The target is a protein from Prevotellaceae that contains a peptidase M15A C-terminal domain; the sequence here may be just one domain of it. The binder is a nanobody, and both chains are numbered sequentially as shown, without an antibody numbering scheme.

Target: MEQILQLNSETHLSSHFVLGEFTRSKYPEVYNIPSHQAIAHLKNLCRWLEVLRERAAQPIVINSGYRSPQLNKRVGGAPTSNHLTGCAADIRTSGMEQAITYAAILLAYARESQQEFDELLIEKNRYGAVWLHFAVRPSTPSASPGNASPSTPSPSSKNRHKVAFIQA

Starting nanobody: EVQLVESGGGLVQPGGSLRLSCAASGYTSGIIYMGWYRQAPGKGREFVAAILFIGIKFYADSVKGRFTISRDNSKNTVYLQMNSLRAEDTAVYYCAAISLLNLNYDYWGQGTQVTVSS

The two are predicted to dock like this:
């Protein structure tokens, strides 16, 4: 007998985040089911979001997470968007002060844990809404097994990509 | 440009206390994070404590309950009060800052030596 594990919107990606928070959209007619690989990236993203949640001491609301190619086209996303691979989330904020606070928490965590991310952008639309776009890197090859020094730190913060900017 | 100058390091007996200071100068209005890191001989640099511009504070588990970070906004100075010092706290302590105007650039001080020895 084959047991089938079903993934649904209530599937936990981490202690406080479930799959549905990253897959819901305002276009329910558009297919938006991530691959197993994209879910692995979302789980990695959620490790960062758990630190953010704890340190900000409040719930973290995801405006947009995984986007299928069809959904990404519908919302006008770039063809190279990190949302396409489950590596990115657009995080709701109450405004610029909260966006900067969240950015500072994530930057500090990257530095203190010697981990890298791909994007950290403070974005604003023409109506004044401000959100934080955060993207992790896809899986990085591990250091060579057996001969790697476990005390060698990860590359410096100079490997962070793309800094905050405001879109009109 | 931001410059960071640490002070207050020294030699102290186990169980003693020291207070480190980090004074920021230059373009300080954009600083959103100031923190303390330390590096013991033969080890990597490790996080100790940090404070955000809105006053939220963080500590490494190894120093919680013994170290306190604080800030004097009138002087752009951050302090690390280190109590109940142990031999394993011996390290060069570095101040670090992040500025809103250049989020990809880390500002570092030159470090101050803390030695805990009987």
């Amino acid at each position: 007998m084959e047991q089938i594990l079903q993934l649904n919107s209530e599937t936990h990606l981490s202690s406080h985040f479930v799959l549905g928070e990253f897959t819901r959209s305002k276009y329910p007619e558009v297919y938006n089911i991530p691959s197993h690989q994209a879910i692995a990236h979302l789980k990695n993203l959620c490790r960062w979001l758990e630190v953010l949640r704890e340190r900000a001491a409040q719930p973290i609301v995801i405006n947009s997470g995984y986007r299928s190619p069809q959904l990404n086209k519908r919302v006008g996303g770039a063809p190279t968007s990190n949302h396409l691979t489950g590596c990115a989330a657009d995080i709701r904020t109450s405004g610029m002060e909260q966006a900067i606070t969240y950015a500072a928490i994530l930057l500090a965590y990257a530095r203190e844990s010697q981990q890298e991310f791909d994007e950290l952008l403070i974005e604003k639309n023409r109506y004044g809404a401000v959100w934080l776009h955060f993207a992790v890197r896809p899986s990085t090859p591990s250091a060579s097994p057996g001969n790697a020094s476990p005390s060698t730190p990860s590359p410096s913060s100079k490997n962070r990509h793309k800094v905050a900017f405001i879109q009109a | 440009e931001v410059q960071l100058v640490e002070s207050g390091g020294g030699l102290v007996q186990p169980g003693g206390s020291l207070r480190l200071s980090c004074a920021a100068s230059g373009y300080t209005s954009g600083i959103i994070y100031m923190g303390w890191y330390r590096q013991a001989p033969g080890k990597g640099r490790e996080f100790v404590a940090a404070i955000l511009f809105i006053g939220i504070k963080f500590y490494a588990d190894s120093v919680k309950g013994r170290f306190t970070i604080s800030r004097d906004n009138s002087k752009n100075t951050v302090y690390l009060q280190m109590n109940s010092l142990r031999a394993e706290d011996t390290a060069v302590y570095y101040c670090a800052a992040i500025s809103l105007l250049n989020l990809n650039y880390d500002y570092w001080g030159q470090g101050t030596q803390v030695t805990v020895s009987s």

The site is mostly helical. It offers the target's nonpolar I100, A104, I105, L107 and A108, alongside polar or charged R55, E97, T101, R111 and E112, with H161 on a nearby loop and V163 on a strand. All structures and changes in binding described here are predictions of a computational model, not measurements. Each variant is compared with the parent, the best design up to that point.

## I98A

Problem: Would I98A, in CDR3, be predicted to disrupt binding?

Solution: Yes, predicted binding weakens. The binder's I98 rests against the target's L107 and R111, which alanine hardly reaches. Binder Y33 picks up contacts with both, including a hydrogen bond to R111, but apparently cannot make up for the missing bulk. The parent stays.

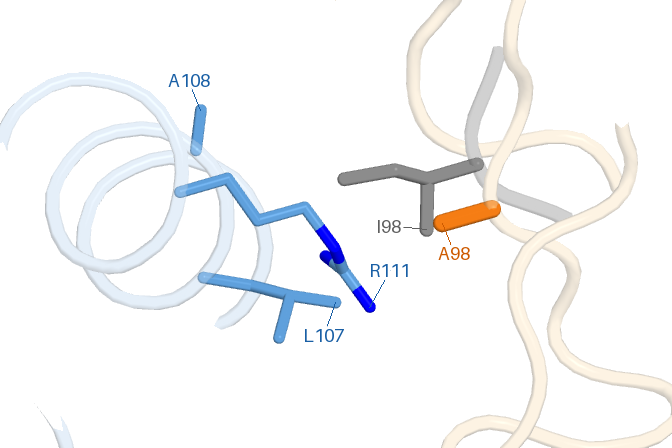
I98A near the target's L107, A108 and R111, with the old side chain gray, the new one orange and target residues blue. Here and below, any dashes link polar atoms that lie close in one sampled model; some don't hold up in repeat predictions, and the text doesn't count them.

## A97G

Problem: A quick check on A97G, also in CDR3: gain, loss or wash?

Solution: A wash, by prediction. Neither alanine nor glycine at binder position 97 keeps a lasting contact with the target, so removing the methyl group probably leaves the interface alone. The mutation is not kept.

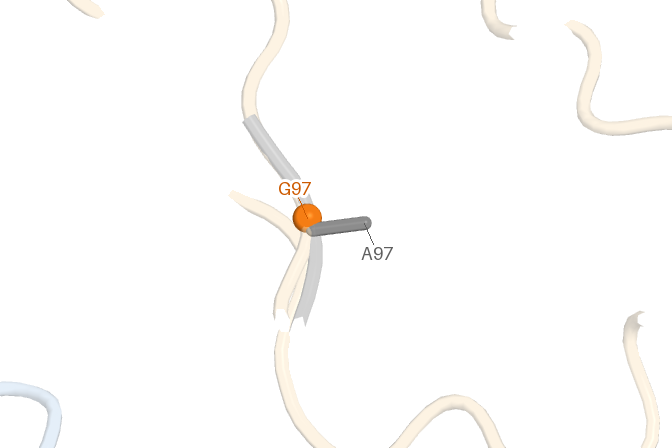
A97G, with no target residue close enough to be drawn.

## L103K

Problem: Which is expected to bind more tightly, the CDR3 variant L103K or the parent?

Solution: The parent, by a wide margin. Binder L103 lies against the target's L107 and V163, and with lysine the model finds no reliable placement for the nanobody. A charge is probably costly on this greasy patch. Leucine stays.

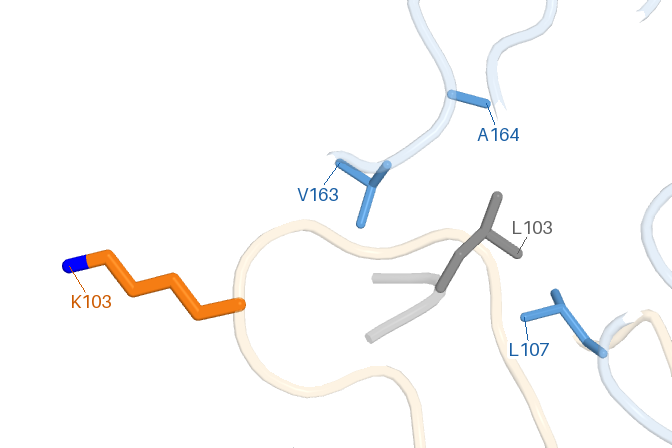
L103K laid onto the parent's pose, near the target's L107, V163 and A164.

## L52I

Problem: Does L52I, in CDR2, leave predicted binding intact?

Solution: Yes, and it improves it. Both side chains touch the target's A104 and I105, but the nanobody settles differently. Binder Y33 and F47 gain contact with target R111, and binder F53 with target T101. Meanwhile binder I32 leaves target I100, and binder I98 and L103 leave target L107. The benefit may come from this reseating, since position 52 keeps its partners. This variant becomes the parent.

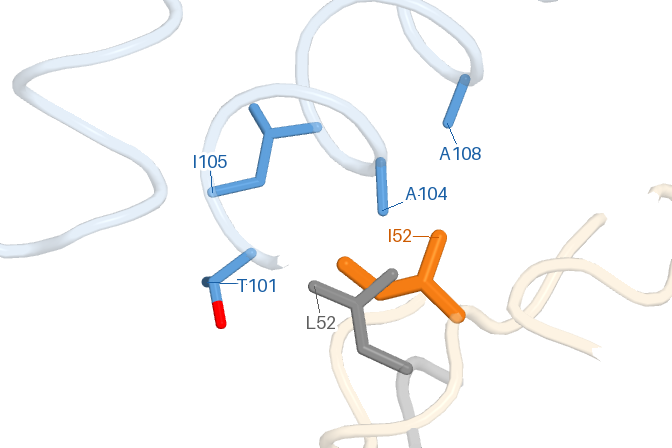
L52I beside the target's T101, A104, I105 and A108.

## I52L+F53Y+I54G

Problem: Would I52L+F53Y+I54G, all in CDR2, disrupt binding in the model?

Solution: Yes, predicted binding falls sharply. Binder F53 covers the target's I100, T101 and A104, whereas tyrosine meets only target E97. Glycine gives up the contact of binder I54 with target T101, and L52 holds target I105 but not A104. The nanobody also moves. Thinner coverage of the helix is a plausible cause, though no single mutation can be blamed. The parent stays.

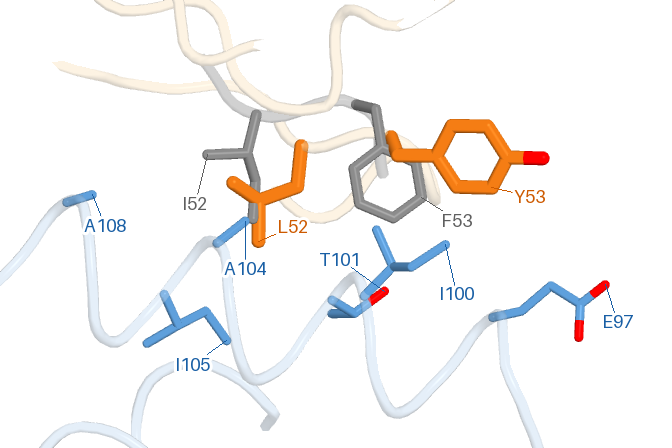
F53Y and I52L near the target's E97, I100, T101, A104, I105 and A108.

## Y33Q+I54L+Y59R

Problem: Gain, loss or wash for Y33Q+I54L+Y59R, spanning CDR1 and CDR2?

Solution: A large predicted loss. In the parent, binder Y33 leans on the target's A108 and R111, binder I54 meets target T101, and binder Y59 grazes target E112. The variant has no trustworthy docked structure. Losing the broad ring at position 33 may matter, but the three effects cannot be separated. None is kept.

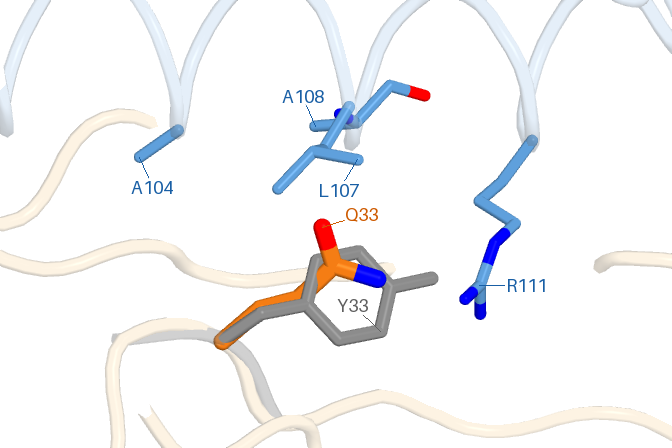
Y33Q laid onto the parent's pose, near the target's A104, L107, A108 and R111.

## S29D+I52L+K57R

Problem: Compare S29D+I52L+K57R, in CDR1 and CDR2, with the parent: which should bind more tightly in the model?

Solution: The parent does. Binder position 29 stays clear of the target, and position 52 keeps the target's A104 and I105. The backbone hydrogen bond between binder K57 and target R55 disappears, as does the contact of neighboring binder I56 with R55. A looser hold on that arginine could explain the drop, as could undoing L52I. The variant is set aside.

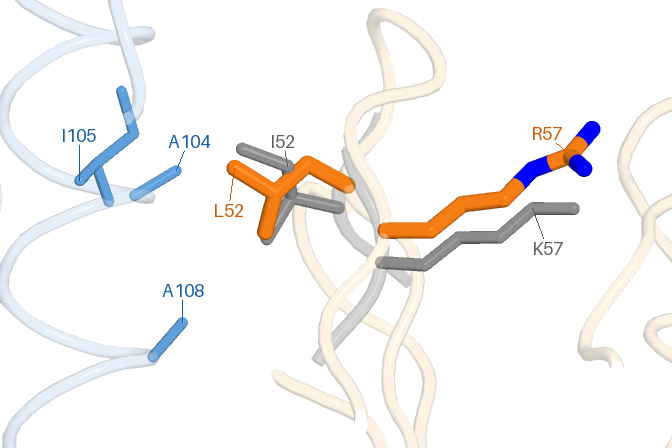
I52L and K57R, with the target's A104, I105 and A108.

## A50Y

Problem: Does A50Y, in CDR2, leave predicted binding intact?

Solution: Yes, and predicted binding strengthens. Binder A50 has no persistent contact, while tyrosine lies against the target's A108 and hydrogen-bonds to its R55. The ring seems to fill unused space while delivering a hydroxyl to a polar partner. As the nanobody adjusts, its framework Y37 gains a hydrogen bond to the backbone of target E112, although binder Y33 and F47 release target R111. This is the new parent, carrying A50Y+L52I.

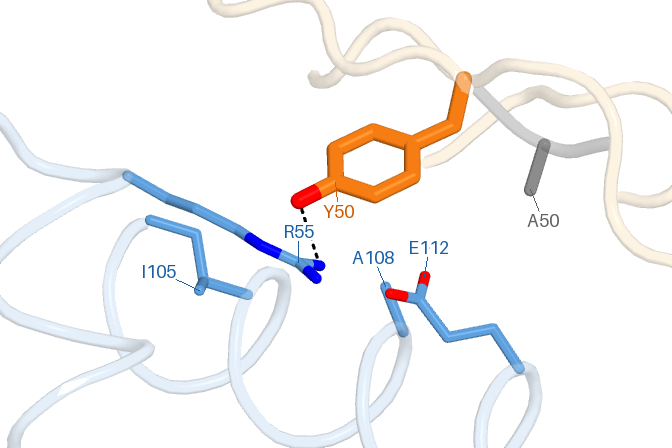
A50Y among the target's R55, I105, A108 and E112.

## L103W

Problem: Would L103W, in CDR3, be expected to disrupt binding?

Solution: No, predicted binding looks undisturbed. Tryptophan keeps leucine's contacts with the target's L107 and V163, extends to its A103, L120 and I122, and adds a backbone hydrogen bond with its R111. The patch appears to accept a large ring, but the contacts do not explain why nothing is gained. Leucine stays.

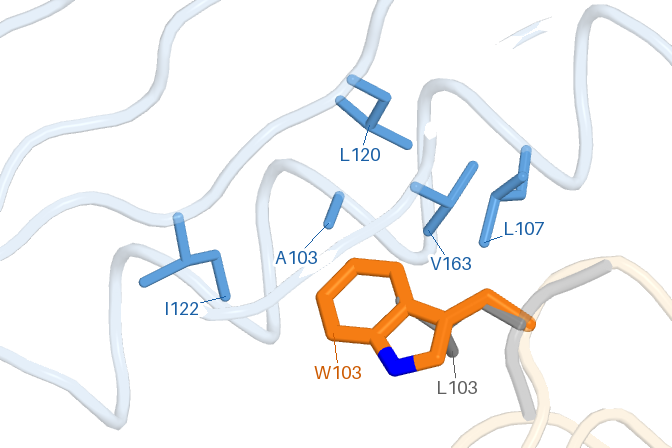
L103W with the target's A103, L107, L120, I122 and V163.

## I32T+F58Y+L103I

Problem: A quick check on I32T+F58Y+L103I, one mutation in each CDR: gain, loss or wash?

Solution: A heavy loss in the model. Binder T32 keeps target I100 but loses A104. Binder Y58 adds a hydrogen bond to target R55 and contact with E112, while binder I103 reaches further, to target H161 and K162. Elsewhere, hydrogen bonds from binder Y37 to target E112 and binder N104 to target H161 vanish. The new contacts apparently do not repay the losses, and the responsible mutation is unclear. The parent stays.

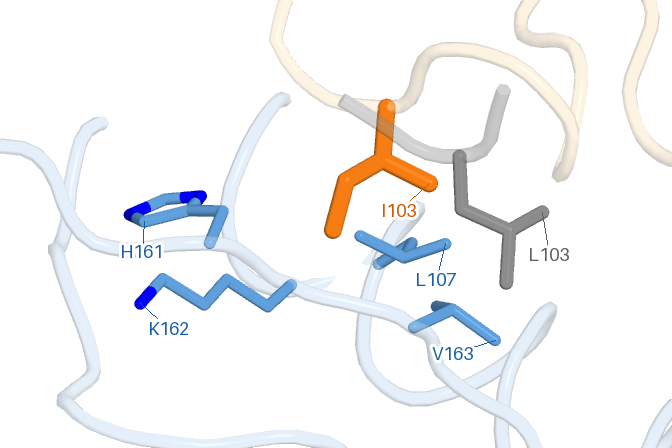
L103I with the target's L107, H161, K162 and V163.

## Y50W+F58M+A96R

Problem: Which has the tighter predicted binding, the parent or Y50W+F58M+A96R, in CDR2 and CDR3?

Solution: The parent, by far. Binder Y50 and F58 both engage target R55, but their replacements meet target M96 as the nanobody relocates. Binder R96 hydrogen-bonds to target T101, where alanine had no partner, and the bond from binder Y37 to target E112 is lost. Together the mutations seem to dislodge the parent's arrangement, and they are dropped.

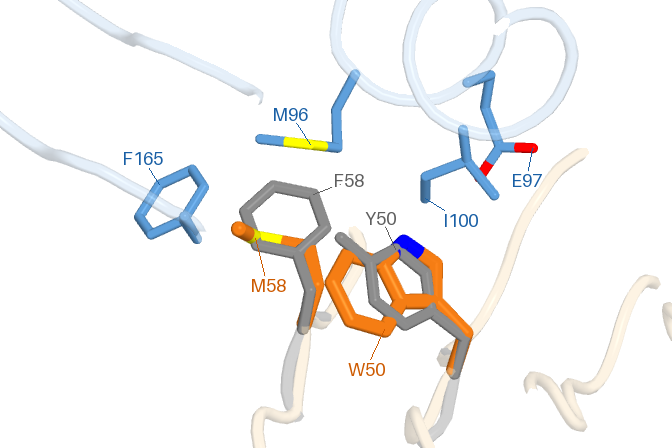
Y50W and F58M, with the old binder laid onto the new pose, near the target's M96, E97, I100 and F165.

## Y50P

Problem: Does Y50P, in CDR2, leave predicted binding intact?

Solution: No, it severely impairs it. Proline loses tyrosine's hydrogen bond to target R55 and its contact with target A108, merely brushing target E112. Binder Y37 also loses its bond to E112. Proline lacks both reach and a hydroxyl, and may strain the binder's backbone too. Tyrosine stays.

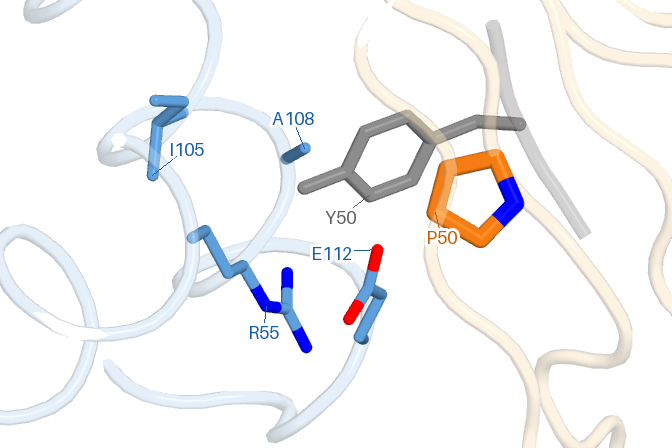
Y50P near the target's R55, I105, A108 and E112.

## I54N

Problem: Would I54N, in CDR2, disrupt binding in the model?

Solution: No, predicted binding is about the same. Binder I54 sits against the target's E97 and T101, while asparagine hydrogen-bonds to T101 instead. At this polar spot, one kind of interaction seems able to replace the other. The parent is retained.

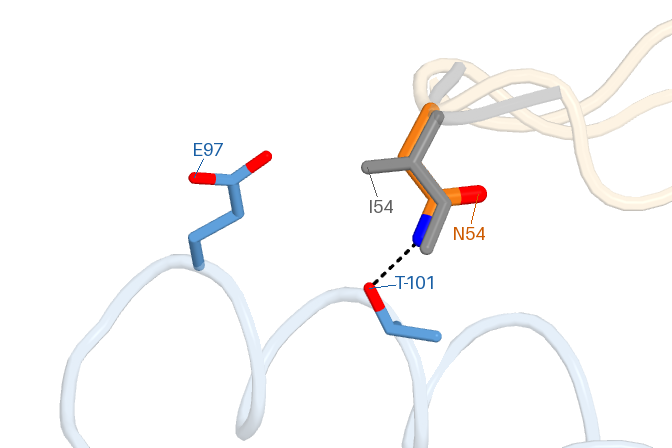
I54N beside the target's E97 and T101.

## N104L

Problem: Gain, loss or wash for N104L, in CDR3?

Solution: A predicted wash. Binder N104 touches and hydrogen-bonds to target H161, and leucine keeps only the touch. The bond may be worth little, or leucine's nonpolar surface may compensate for it. Asparagine stays.

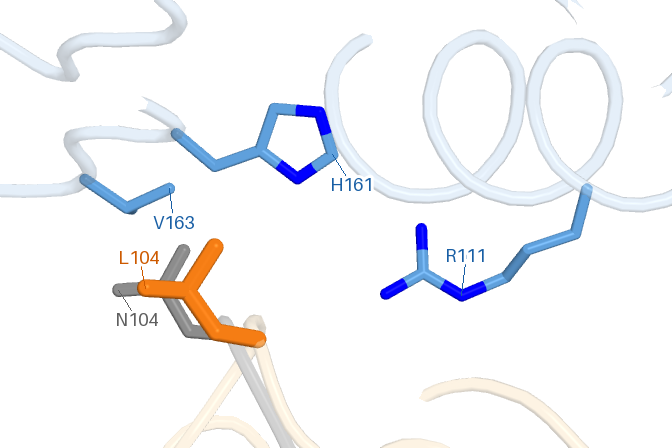
N104L near the target's R111, H161 and V163.

## S29G+I52L+I54V

Problem: Compare S29G+I52L+I54V, in CDR1 and CDR2, with the parent: which is predicted to bind more tightly?

Solution: The variant. Binder position 29 remains off the interface, and the smaller V54 keeps the target's E97 and T101. Binder I52 touches only target A104 in this parent, whereas leucine also reaches I105. Leucine may fit better now that binder Y50 is present, but no mutation can be credited alone. All three pass into the new parent.

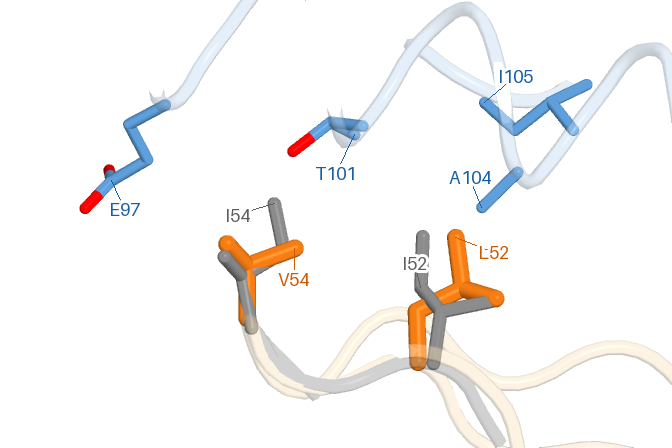
I52L and I54V with the target's E97, T101, A104 and I105.

## L52F+F58M+L103Y

Problem: Does L52F+F58M+L103Y, in CDR2 and CDR3, leave predicted binding intact?

Solution: No, it impairs it greatly, and the model cannot settle on a complex. Three contact points change at once: binder L52 against target A104 and I105, binder F58 against target R55, and binder L103 against target L107 and V163. Bulk at position 103 is a doubtful culprit, since tryptophan fits there in an earlier parent, but the cause is unresolved. None is kept.

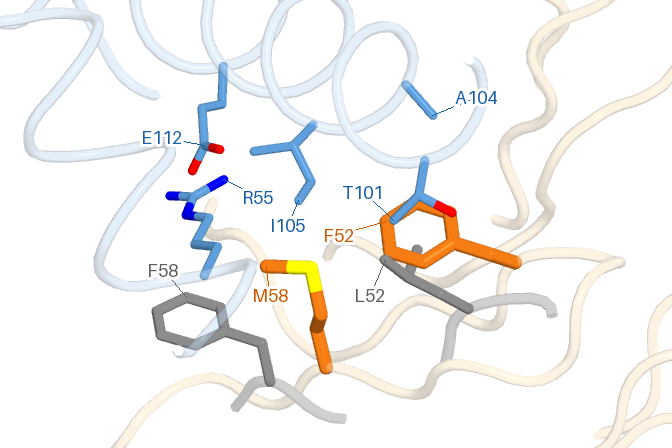
L52F and F58M near the target's R55, T101, A104, I105 and E112.

## I32K

Problem: Would I32K, in CDR1, be predicted to disrupt binding?

Solution: Yes, drastically. Binder I32 nestles against the target's I100 and A104, and lysine leaves no credible modelled complex. These nonpolar partners offer nothing to balance a charge, which likely explains the loss. The parent stays.

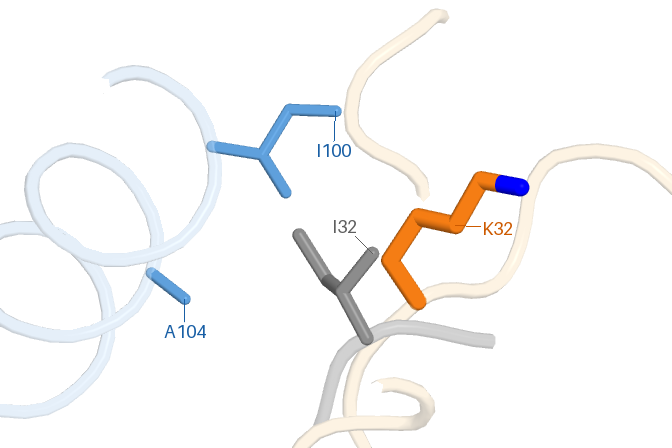
I32K near the target's I100 and A104.

## What the target wants

The best design overall is S29G+A50Y+I54V relative to the start, with position 52 back at leucine. Its predicted binding is far better than the starting nanobody's, and its interface is modelled with confidence.

Final nanobody: EVQLVESGGGLVQPGGSLRLSCAASGYTGGIIYMGWYRQAPGKGREFVAYILFVGIKFYADSVKGRFTISRDNSKNTVYLQMNSLRAEDTAVYYCAAISLLNLNYDYWGQGTQVTVSS

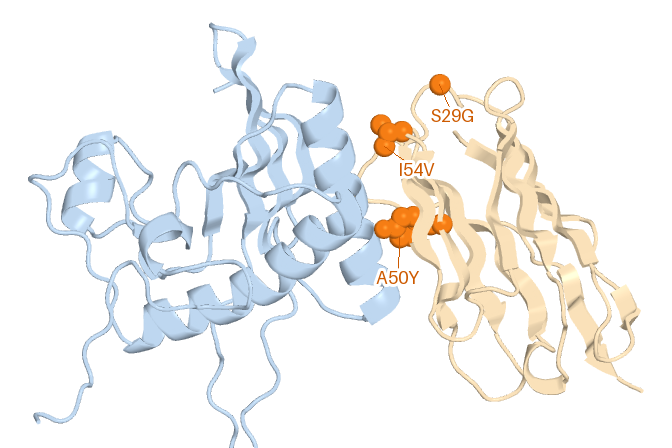
The final complex, with the target pale blue, the binder pale orange and side chains that differ from the start as orange spheres.

The predictions favor nonpolar cover along the target's helix, from I100 to A108, and across to V163. On the binder, that means isoleucine at 32 and 98, leucine or isoleucine at 52 depending on its neighbors, and a sizeable hydrophobic residue at 103, where leucine and tryptophan fare alike. Binder Y33, F53 and F58 add aromatic contacts, though each is replaced only in combinations, so their individual worth is uncertain.

Around that core, the predictions favor tyrosine at binder position 50, which covers target A108 and hydrogen-bonds to target R55. The final model also has binder Y37 bonded to the backbone of target E112 and a salt bridge from binder D106 to target R111, neither tested by mutating that residue. Binder positions 54 and 104 accept either asparagine or an aliphatic side chain.

The changes to avoid, according to the predictions, are lysine at binder positions 32 or 103, trimming 98 to alanine, and proline at 50. Extra contacts alone do not guarantee better predicted binding.